# Binder design against Imm1

The target is the immunity protein Imm1 from Variovorax.

Target sequence: MIDVTLNGELRAVASPQALRTALARFDADLPHYELWLCVPDGPSLCMLRSGPDAWLMHLRHPGDPGFTSEGDTARDGVAHYTLSNGQVDEYPLAWCIGLPRCHDAVVHFFASAGGRFDGVAWRES

Starting binder sequence: MEELRRLAEEYARGRRPSVFEQIRVLRRILETDPDAPEELRELYEELVRYMHSGQPLRRPGGFEDFLRRLKAAA

The predicted pose of the binder on its target:
């Protein structure tokens, strides 16, 4: 069972199709968000979105330094992300990939019970 | 502990450490300093739990509070 948490609140998601529909609604309804998918005591995936910019982090287990998405390495600067604790963090724009690819990775993680999507270029942290 | 003092000085000047930065610094200290204050292990473990599940922290801002106390004691 995959736990889906949006901005610190658990969401009931029954299928990969329901998840893809939910992602479209999150993007339409929110200017930014923090989304976690979690296999308890297993892998987890975070999507951080601020406007048109989003990036991913995949952990193989709790405490893993993990993998981050690698976007356009020529992009300079940072985007600002509001986390569920109210803290605003800055992360490189170079990590950001397009929203449709983020959605594909999130749905793949859910459907595969923790798989890392090959359509994303991952950089080990 | 020198890395924490540097962060405390940066925090006092308005530079807030990211969650990734907090975890990296705490991990390094706990791996290299057997006499690290127990509070740092508790902070690290709570941050790791957050950075796996997305569940809210029990002590939001606990690392920043530690940095403030460290700066005040200097």
């Amino acid at each position: 069972m995959i736990d889906v948490t949006l901005n610190g609140e658990l969401r009931a998601v029954a299928s990969p199709q329901a998840l893809r529909t939910a992602l479209a609604r999150f993007d339409a309804d929110l200017p930014h968000y923090e989304l976690w998918l979690c296999v308890p005591d297993g892998p987890s995936l975070c999507m951080l979105r601020s406007g048109p910019d989003a990036w991913l982090m995949h952990l193989r287990h709790p405490g893993d330094p993990g993998f981050t998405s690698e976007g356009d390495t020529a992009r300079d600067g940072v985007a600002h992300y509001t986390l569920s604790n109210g803290q605003v963090d800055e992360y490189p724009l170079a990590w950001c990939i397009g929203l449709p690819r983020c959605h594909d990775a999130v749905v793949h993680f859910f459907a595969s019970a923790g798989g890392r999507f090959d359509g994303v270029a991952w950089r080990e942290s | 502990m020198e890395e924490l003092r540097r962060l405390a000085e940066e925090y006092a000047r308005g530079r807030r450490p990211s969650v990734f930065e907090q975890i990296r610094v705490l991990r390094r200290i706990l791996e290299t300093d057997p006499d690290a204050p127990e509070e740092l292990r508790e902070l690290y473990e709570e941050l790791v739990r957050y950075m796996h599940s997305g569940q809210p922290l029990r002590r939001p801002g606990g690392f920043e509070d530690f940095l403030r106390r460290l700066k005040a004691a200097a």

All structures and binding effects here are computed rather than measured.

## R16F, Q22L and E64Q

Following R16F, Q22L and E64Q, how does the binder compare with the starting design? It is predicted to bind far worse. The binder's loop residue Arg16 originally rests against target Gln87, which Gln22 in helix 2 and Glu64 in helix 4 only graze. The candidate has no reliable placement on the target. Hydrophobic replacements may suit this polar spot poorly, but no single change can be blamed.

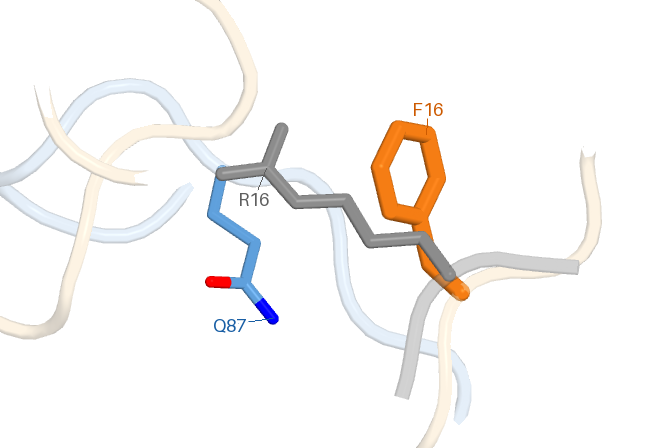
R16F is overlaid on the earlier pose near target Gln87, with the old side chain gray, the new one orange and the target blue. Throughout, dashed lines are the polar contacts of just the one model drawn; some don't hold up in repeat predictions, and the text doesn't count them.

## S53I

In what direction, if any, would S53I move binding? Sharply downward, by prediction. Ser53, in binder helix 3, lightly brushes target Thr5, Trp36 and Cys38. With isoleucine, the binding arrangement becomes uncertain, which suggests that this site dislikes the added bulk, the missing hydroxyl or both.

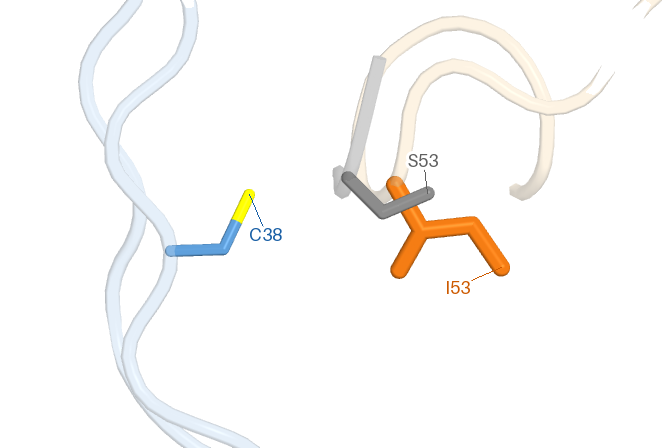
S53I is shown beside target Cys38.

## S18I

Is S18I a gain-of-affinity change? No, it greatly reduces predicted affinity. The binder's loop residue Ser18 lies against target Asp89, whereas the contacts of Ile18 cannot be assigned. A branched hydrocarbon may fit badly beside that acidic residue or distort the approach to helix 2.

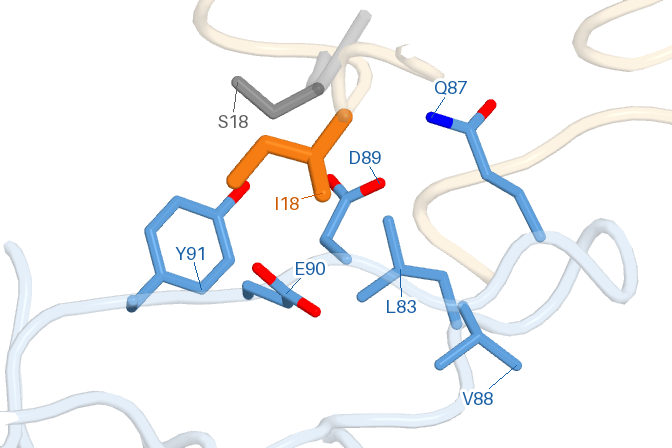
S18I is overlaid on the earlier pose among target Leu83, Gln87, Asp89 and Tyr91.

## P17E, V19T and P56Q

Is the candidate with P17E, V19T and P56Q a weaker or stronger partner? Weaker, the prediction suggests. In the starting binder, the backbones of Pro17 and Val19 hydrogen-bond to target Gln87 and Asp89, respectively. Val19 also meets target Leu83, and Pro56 meets target Gly8. The new contacts are uncertain, though removing two prolines might loosen the loops that hold them.

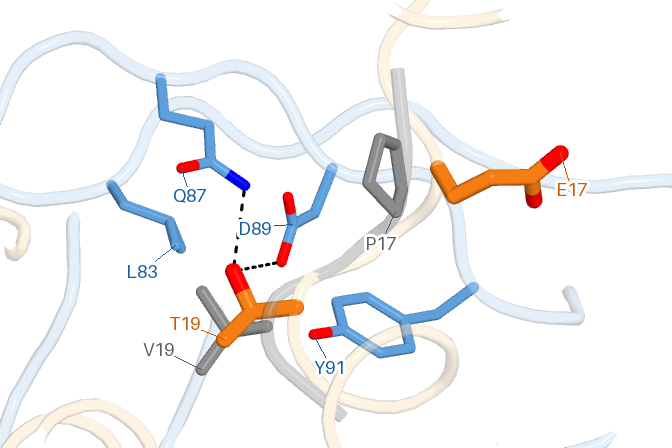
V19T and P17E appear with target Leu83, Gln87, Asp89 and Tyr91.

## S18M, Y50W and H52F

After S18M, Y50W and H52F, how does binding compare with the best design so far? It is predicted to be much worse. Binder Ser18 adjoins target Asp89, while in helix 3 Tyr50 hydrogen-bonds to target Glu34 and His52 to the backbone of target Gly42. The candidate finds no dependable position. Losing the tyrosine hydroxyl and the histidine nitrogens could matter, although neither loss is tested alone.

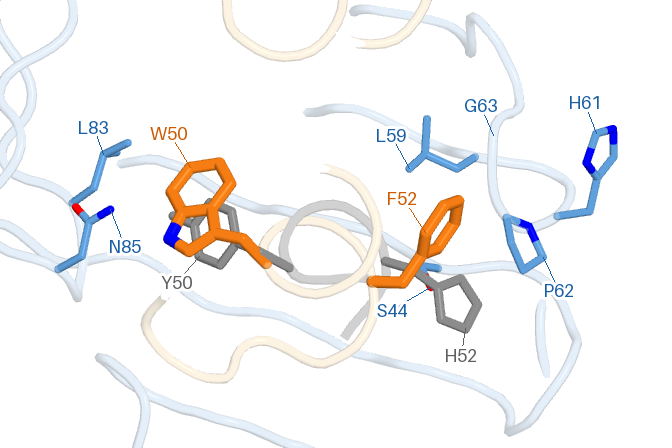
H52F and Y50W appear with target Ser44, Pro62, Leu83 and Asn85.

## R27E, L57F and E64M

Which way, if any, would R27E, L57F and E64M move binding? Far downward, as computed. Binder Arg27, in helix 2, hydrogen-bonds to the backbone of target Gly63. Loop residue Leu57 sits against target Asn85, and Glu64 skims target Gln87. The new interface is unresolved. Glutamate cannot donate arginine's hydrogen bond, which is one possible contributor.

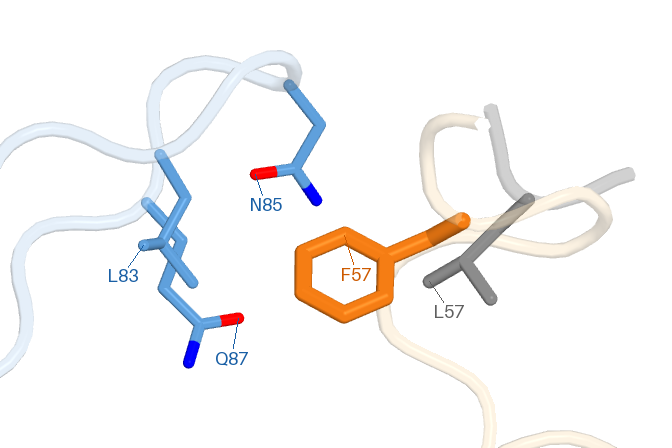
L57F is shown with target Leu83, Asn85 and Gln87.

## R16M, G54A and E64S

Do R16M, G54A and E64S bring a gain in affinity? No, predicted affinity falls steeply. Binder Arg16 and, marginally, Glu64 touch target Gln87, while loop residue Gly54 lies close to target Thr5, Gly8, Trp36 and Ser84. The candidate cannot be placed with confidence. Alanine might crowd the loop, but its effect cannot be separated from the others.

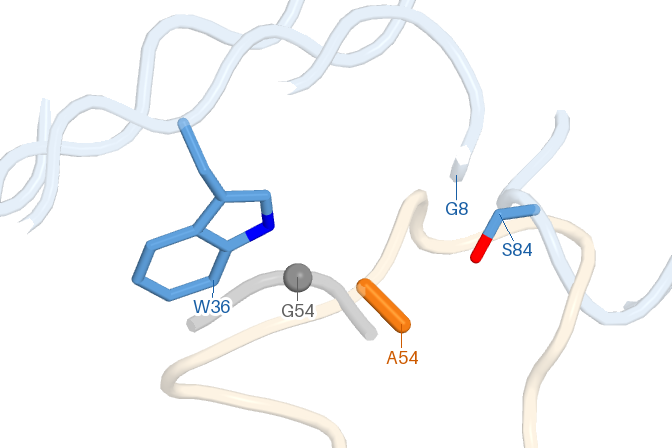
G54A is overlaid on the earlier pose near target Gly8, Trp36 and Ser84.

## R16S, M51R and P56L

Do R16S, M51R and P56L make a weaker or stronger partner? A much weaker one is predicted. Met51, in binder helix 3, nestles against target Trp36 and Met57, while Arg16 and Pro56 meet target Gln87 and Gly8. No trustworthy complex emerges after the changes. Putting a charge into methionine's hydrophobic site is a plausible cost.

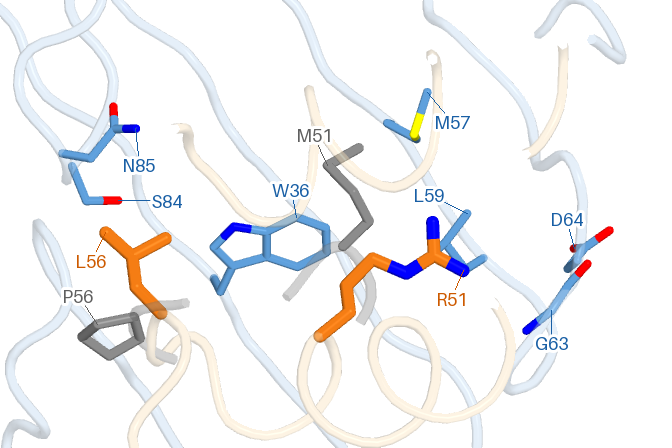
M51R and P56L appear with target Trp36, Met57, Ser84 and Asn85.

## R16K, S18I and F20Y

Following R16K, S18I and F20Y, how does the binder compare with the best design so far? It is expected to bind far worse. Binder Arg16 and Ser18 originally contact target Gln87 and Asp89, and Phe20, in helix 2, contacts target Trp55, Met57 and Tyr91. Where their replacements sit is unclear. S18I is damaging alone and may be explanation enough, so this says little about the other two changes.

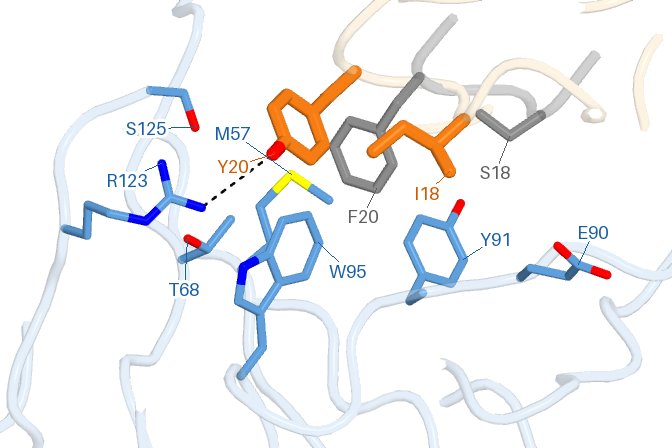
F20Y and S18I appear with target Met57, Glu90, Tyr91 and Trp95.

## V19R, I23K and S53T

In what direction, if any, would V19R, I23K and S53T move binding? Upward, by prediction, and this candidate replaces the starting design as the best so far. In binder helix 2, Arg19 keeps valine's contact with target Leu83 and its backbone bond to target Asp89, and adds a hydrogen bond to target Gln87. Ile23 has no steady partner, but Lys23 reaches target Gly63 and bonds to the backbone of target Asp64. Thr53, like serine, makes only glancing contact.

Elsewhere, binder Phe20 and Tyr50 gain contact with target Trp36, while some contacts lapse, including binder Pro17's bond to target Gln87. Long side chains with hydrogen-bonding tips seem to suit helix 2, though the gain belongs to the changes jointly.

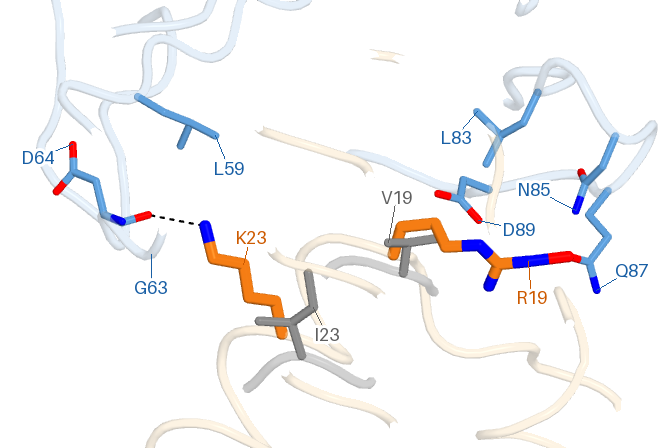
V19R and I23K appear with target Gly63, Asp64, Leu83, Gln87 and Asp89.

## F20L

Is F20L a gain-of-affinity change? Yes, predicted affinity improves greatly, and the change is carried forward. Binder Phe20 lies against target Trp36, Trp55, Met57 and Tyr91. Leu20 instead settles against target Tyr91 and Trp95, and its backbone hydrogen-bonds to that tyrosine.

Helix 3 adjusts too. Binder Thr53 gains a backbone bond to target Thr5, and binder Met51 trades contacts with target Ser44 and Leu59 for one with Met57. The smaller, still hydrophobic leucine may let the whole binder seat better.

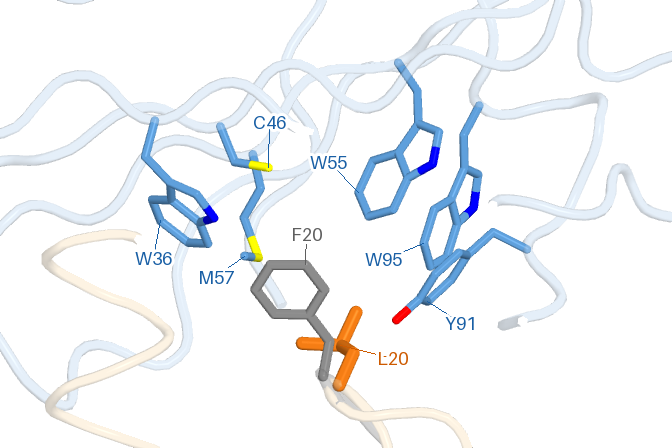
F20L is shown among target Trp36, Trp55, Met57, Tyr91 and Trp95.

## K23R

Is the K23R candidate a weaker or stronger partner? Far weaker, as modelled. Binder Lys23 lies along target Gly63 and bonds to the backbone of target Asp64, whereas arginine leaves the binder without a clear placement. Since the charge is preserved, the broader tip of arginine may simply fit this target loop poorly.

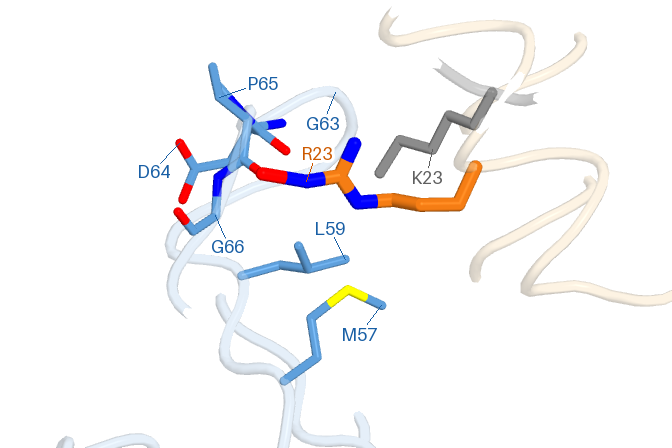
K23R is shown near target Gly63, Asp64, Pro65 and Gly66.

## S18P, Q55R and G62A

After S18P, Q55R and G62A, how does binding compare with the best design so far? It is predicted to be better, and all three changes are kept. Binder Pro18 touches target Asp89 and Tyr91, as serine does by this stage. In the loop after helix 3, Arg55 gives up glutamine's hydrogen bond to target Thr5. Position 62, in helix 4, has no lasting contact either way.

The new interactions come from neighbors. Binder Arg16 forms a salt bridge with target Asp89 and bonds to the backbone of target Val88. Binder Arg19 exchanges its bond to target Gln87 for a salt bridge with target Glu34. Proline may stiffen the loop and so orient both arginines.

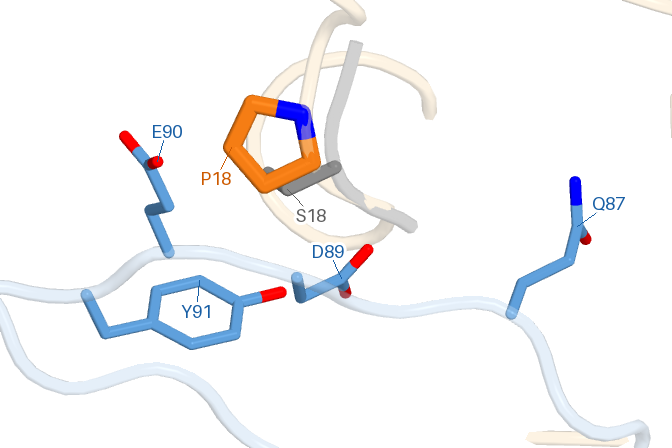
S18P is shown with target Gln87, Asp89, Glu90 and Tyr91.

## G54H

Which way, if any, would G54H move binding? Strongly downward, in the prediction. Binder Gly54 just grazes target Thr5, Gly8, Trp36 and Ser84, and with histidine the complex is poorly defined. There may be no room for a ring, or the loop may need glycine's backbone freedom.

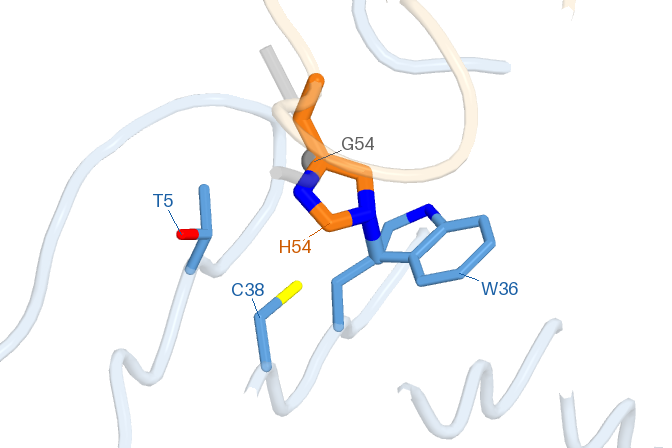
G54H is shown beside target Thr5, Trp36 and Cys38.

## R27E, Y44M and M51W

Do R27E, Y44M and M51W raise affinity? No, computed affinity drops sharply. Binder Arg27 bonds to the backbone of target Gly63 and leans on target Pro65. In helix 3, Tyr44 scarcely reaches target Gly63, while Met51 fits against target Trp36 and Met57. The candidate's contacts remain uncertain. Charge reversal and an oversized ring are both possible causes.

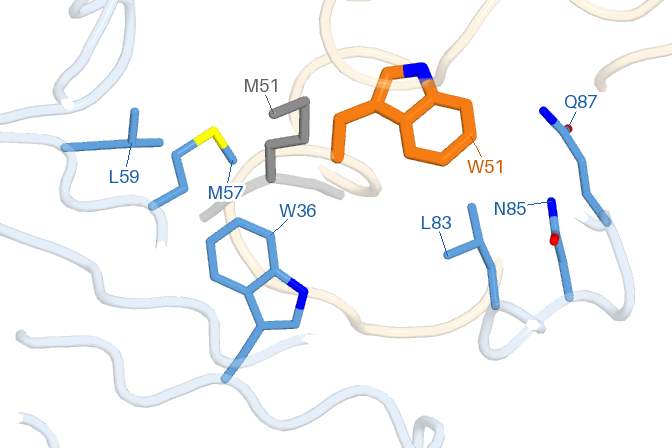
M51W is shown among target Trp36, Met57, Leu59 and Leu83.

## P18A

Is the P18A candidate a weaker or stronger partner? Weaker, the prediction indicates. Binder Ala18 retains proline's contacts with target Asp89 and Tyr91. However, binder Arg19 loses its salt bridge to target Glu34 and its backbone bond to target Tyr91, returning to target Gln87. Binder Tyr50 also loses a bond to the backbone of target Ser84. This single change supports the idea that proline helps by positioning other residues.

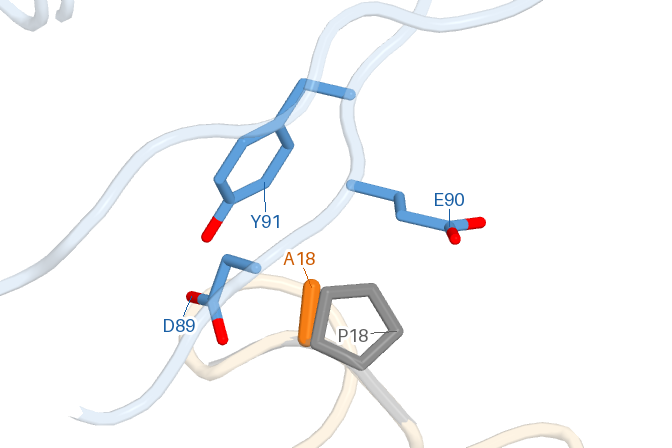
P18A is shown beside target Asp89, Glu90 and Tyr91.

## Y50V, P60Q and G61S

Following Y50V, P60Q and G61S, how does the binder compare with the best design so far? Its predicted binding is far worse. Binder Tyr50 both touches and hydrogen-bonds to target Glu34 and Ser84, whereas loop residues Pro60 and Gly61 only skirt the area around target Gln87. No reliable arrangement emerges. Valine's shorter reach and lack of a hydroxyl may be responsible, though an altered loop could contribute.

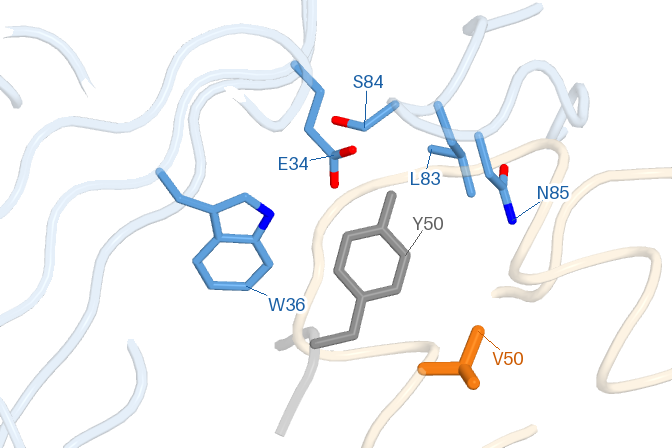
Y50V is overlaid on the earlier pose near target Glu34, Trp36 and Ser84.

## H52R, T53I and P60R

In what direction, if any, would H52R, T53I and P60R move binding? Far downward, as computed. Binder His52 fits against target Cys38, Pro40, Asp41, Gly42 and Pro62, bonding to the Asp41 backbone. Arg52 retains only the Pro62 contact. Binder Ile53 loses threonine's backbone bond to target Thr5, and Arg60 stays peripheral. The salt bridges of binder Arg16 and Arg19 also disappear, suggesting that a poor fit at helix 3 may unsettle the wider interface.

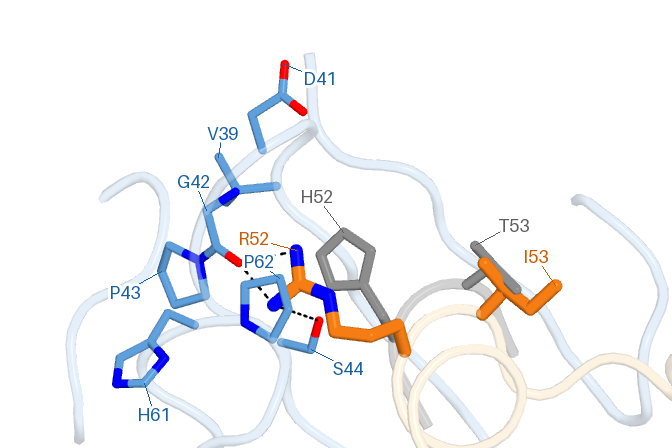
H52R and T53I appear with target Asp41, Gly42, Ser44 and Pro62.

## What Imm1 wants from a binder

The best design overall carries S18P, V19R, F20L, I23K, S53T, Q55R and G62A. It is predicted to bind far better than the start, with a confidently modelled interface.

Final binder sequence: MEELRRLAEEYARGRRPPRLEQKRVLRRILETDPDAPEELRELYEELVRYMHTGRPLRRPGAFEDFLRRLKAAA

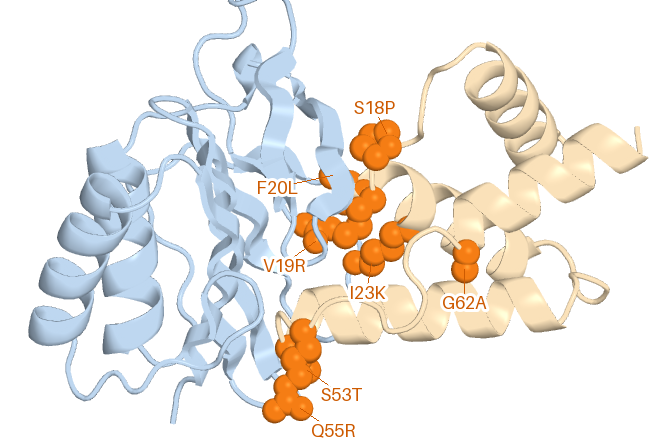
The final complex shows the target in pale blue and the binder in pale orange, with changed side chains as orange spheres.

The predictions favor a rigid proline at binder position 18 and a modestly sized hydrophobic leucine at 20, which meets target Met57, Tyr91 and Trp95 in the final complex. They also favor lysine over arginine at 23, beside target Gly63 and Asp64. Single changes support each preference. With less direct evidence, they favor arginines at 16 and 19 for target Asp89 and Glu34, and at 27 for the backbone of target Gly63.

Around binder helix 3, the favored design keeps a hydrogen-bonding aromatic Tyr50 for target Glu34 and Ser84, a flexible hydrophobic Met51 for target Trp36 and Met57, and a compact polar His52 for the target loop around Asp41. These three are only ever changed alongside other residues. Next to them, it has a small hydroxyl-bearing residue at 53 and glycine at 54.

The predictions most clearly disfavor isoleucine at binder positions 18 and 53, arginine at 23 and histidine at 54. More tentatively, they argue against an acid at 27 and against charge or extra bulk at 51.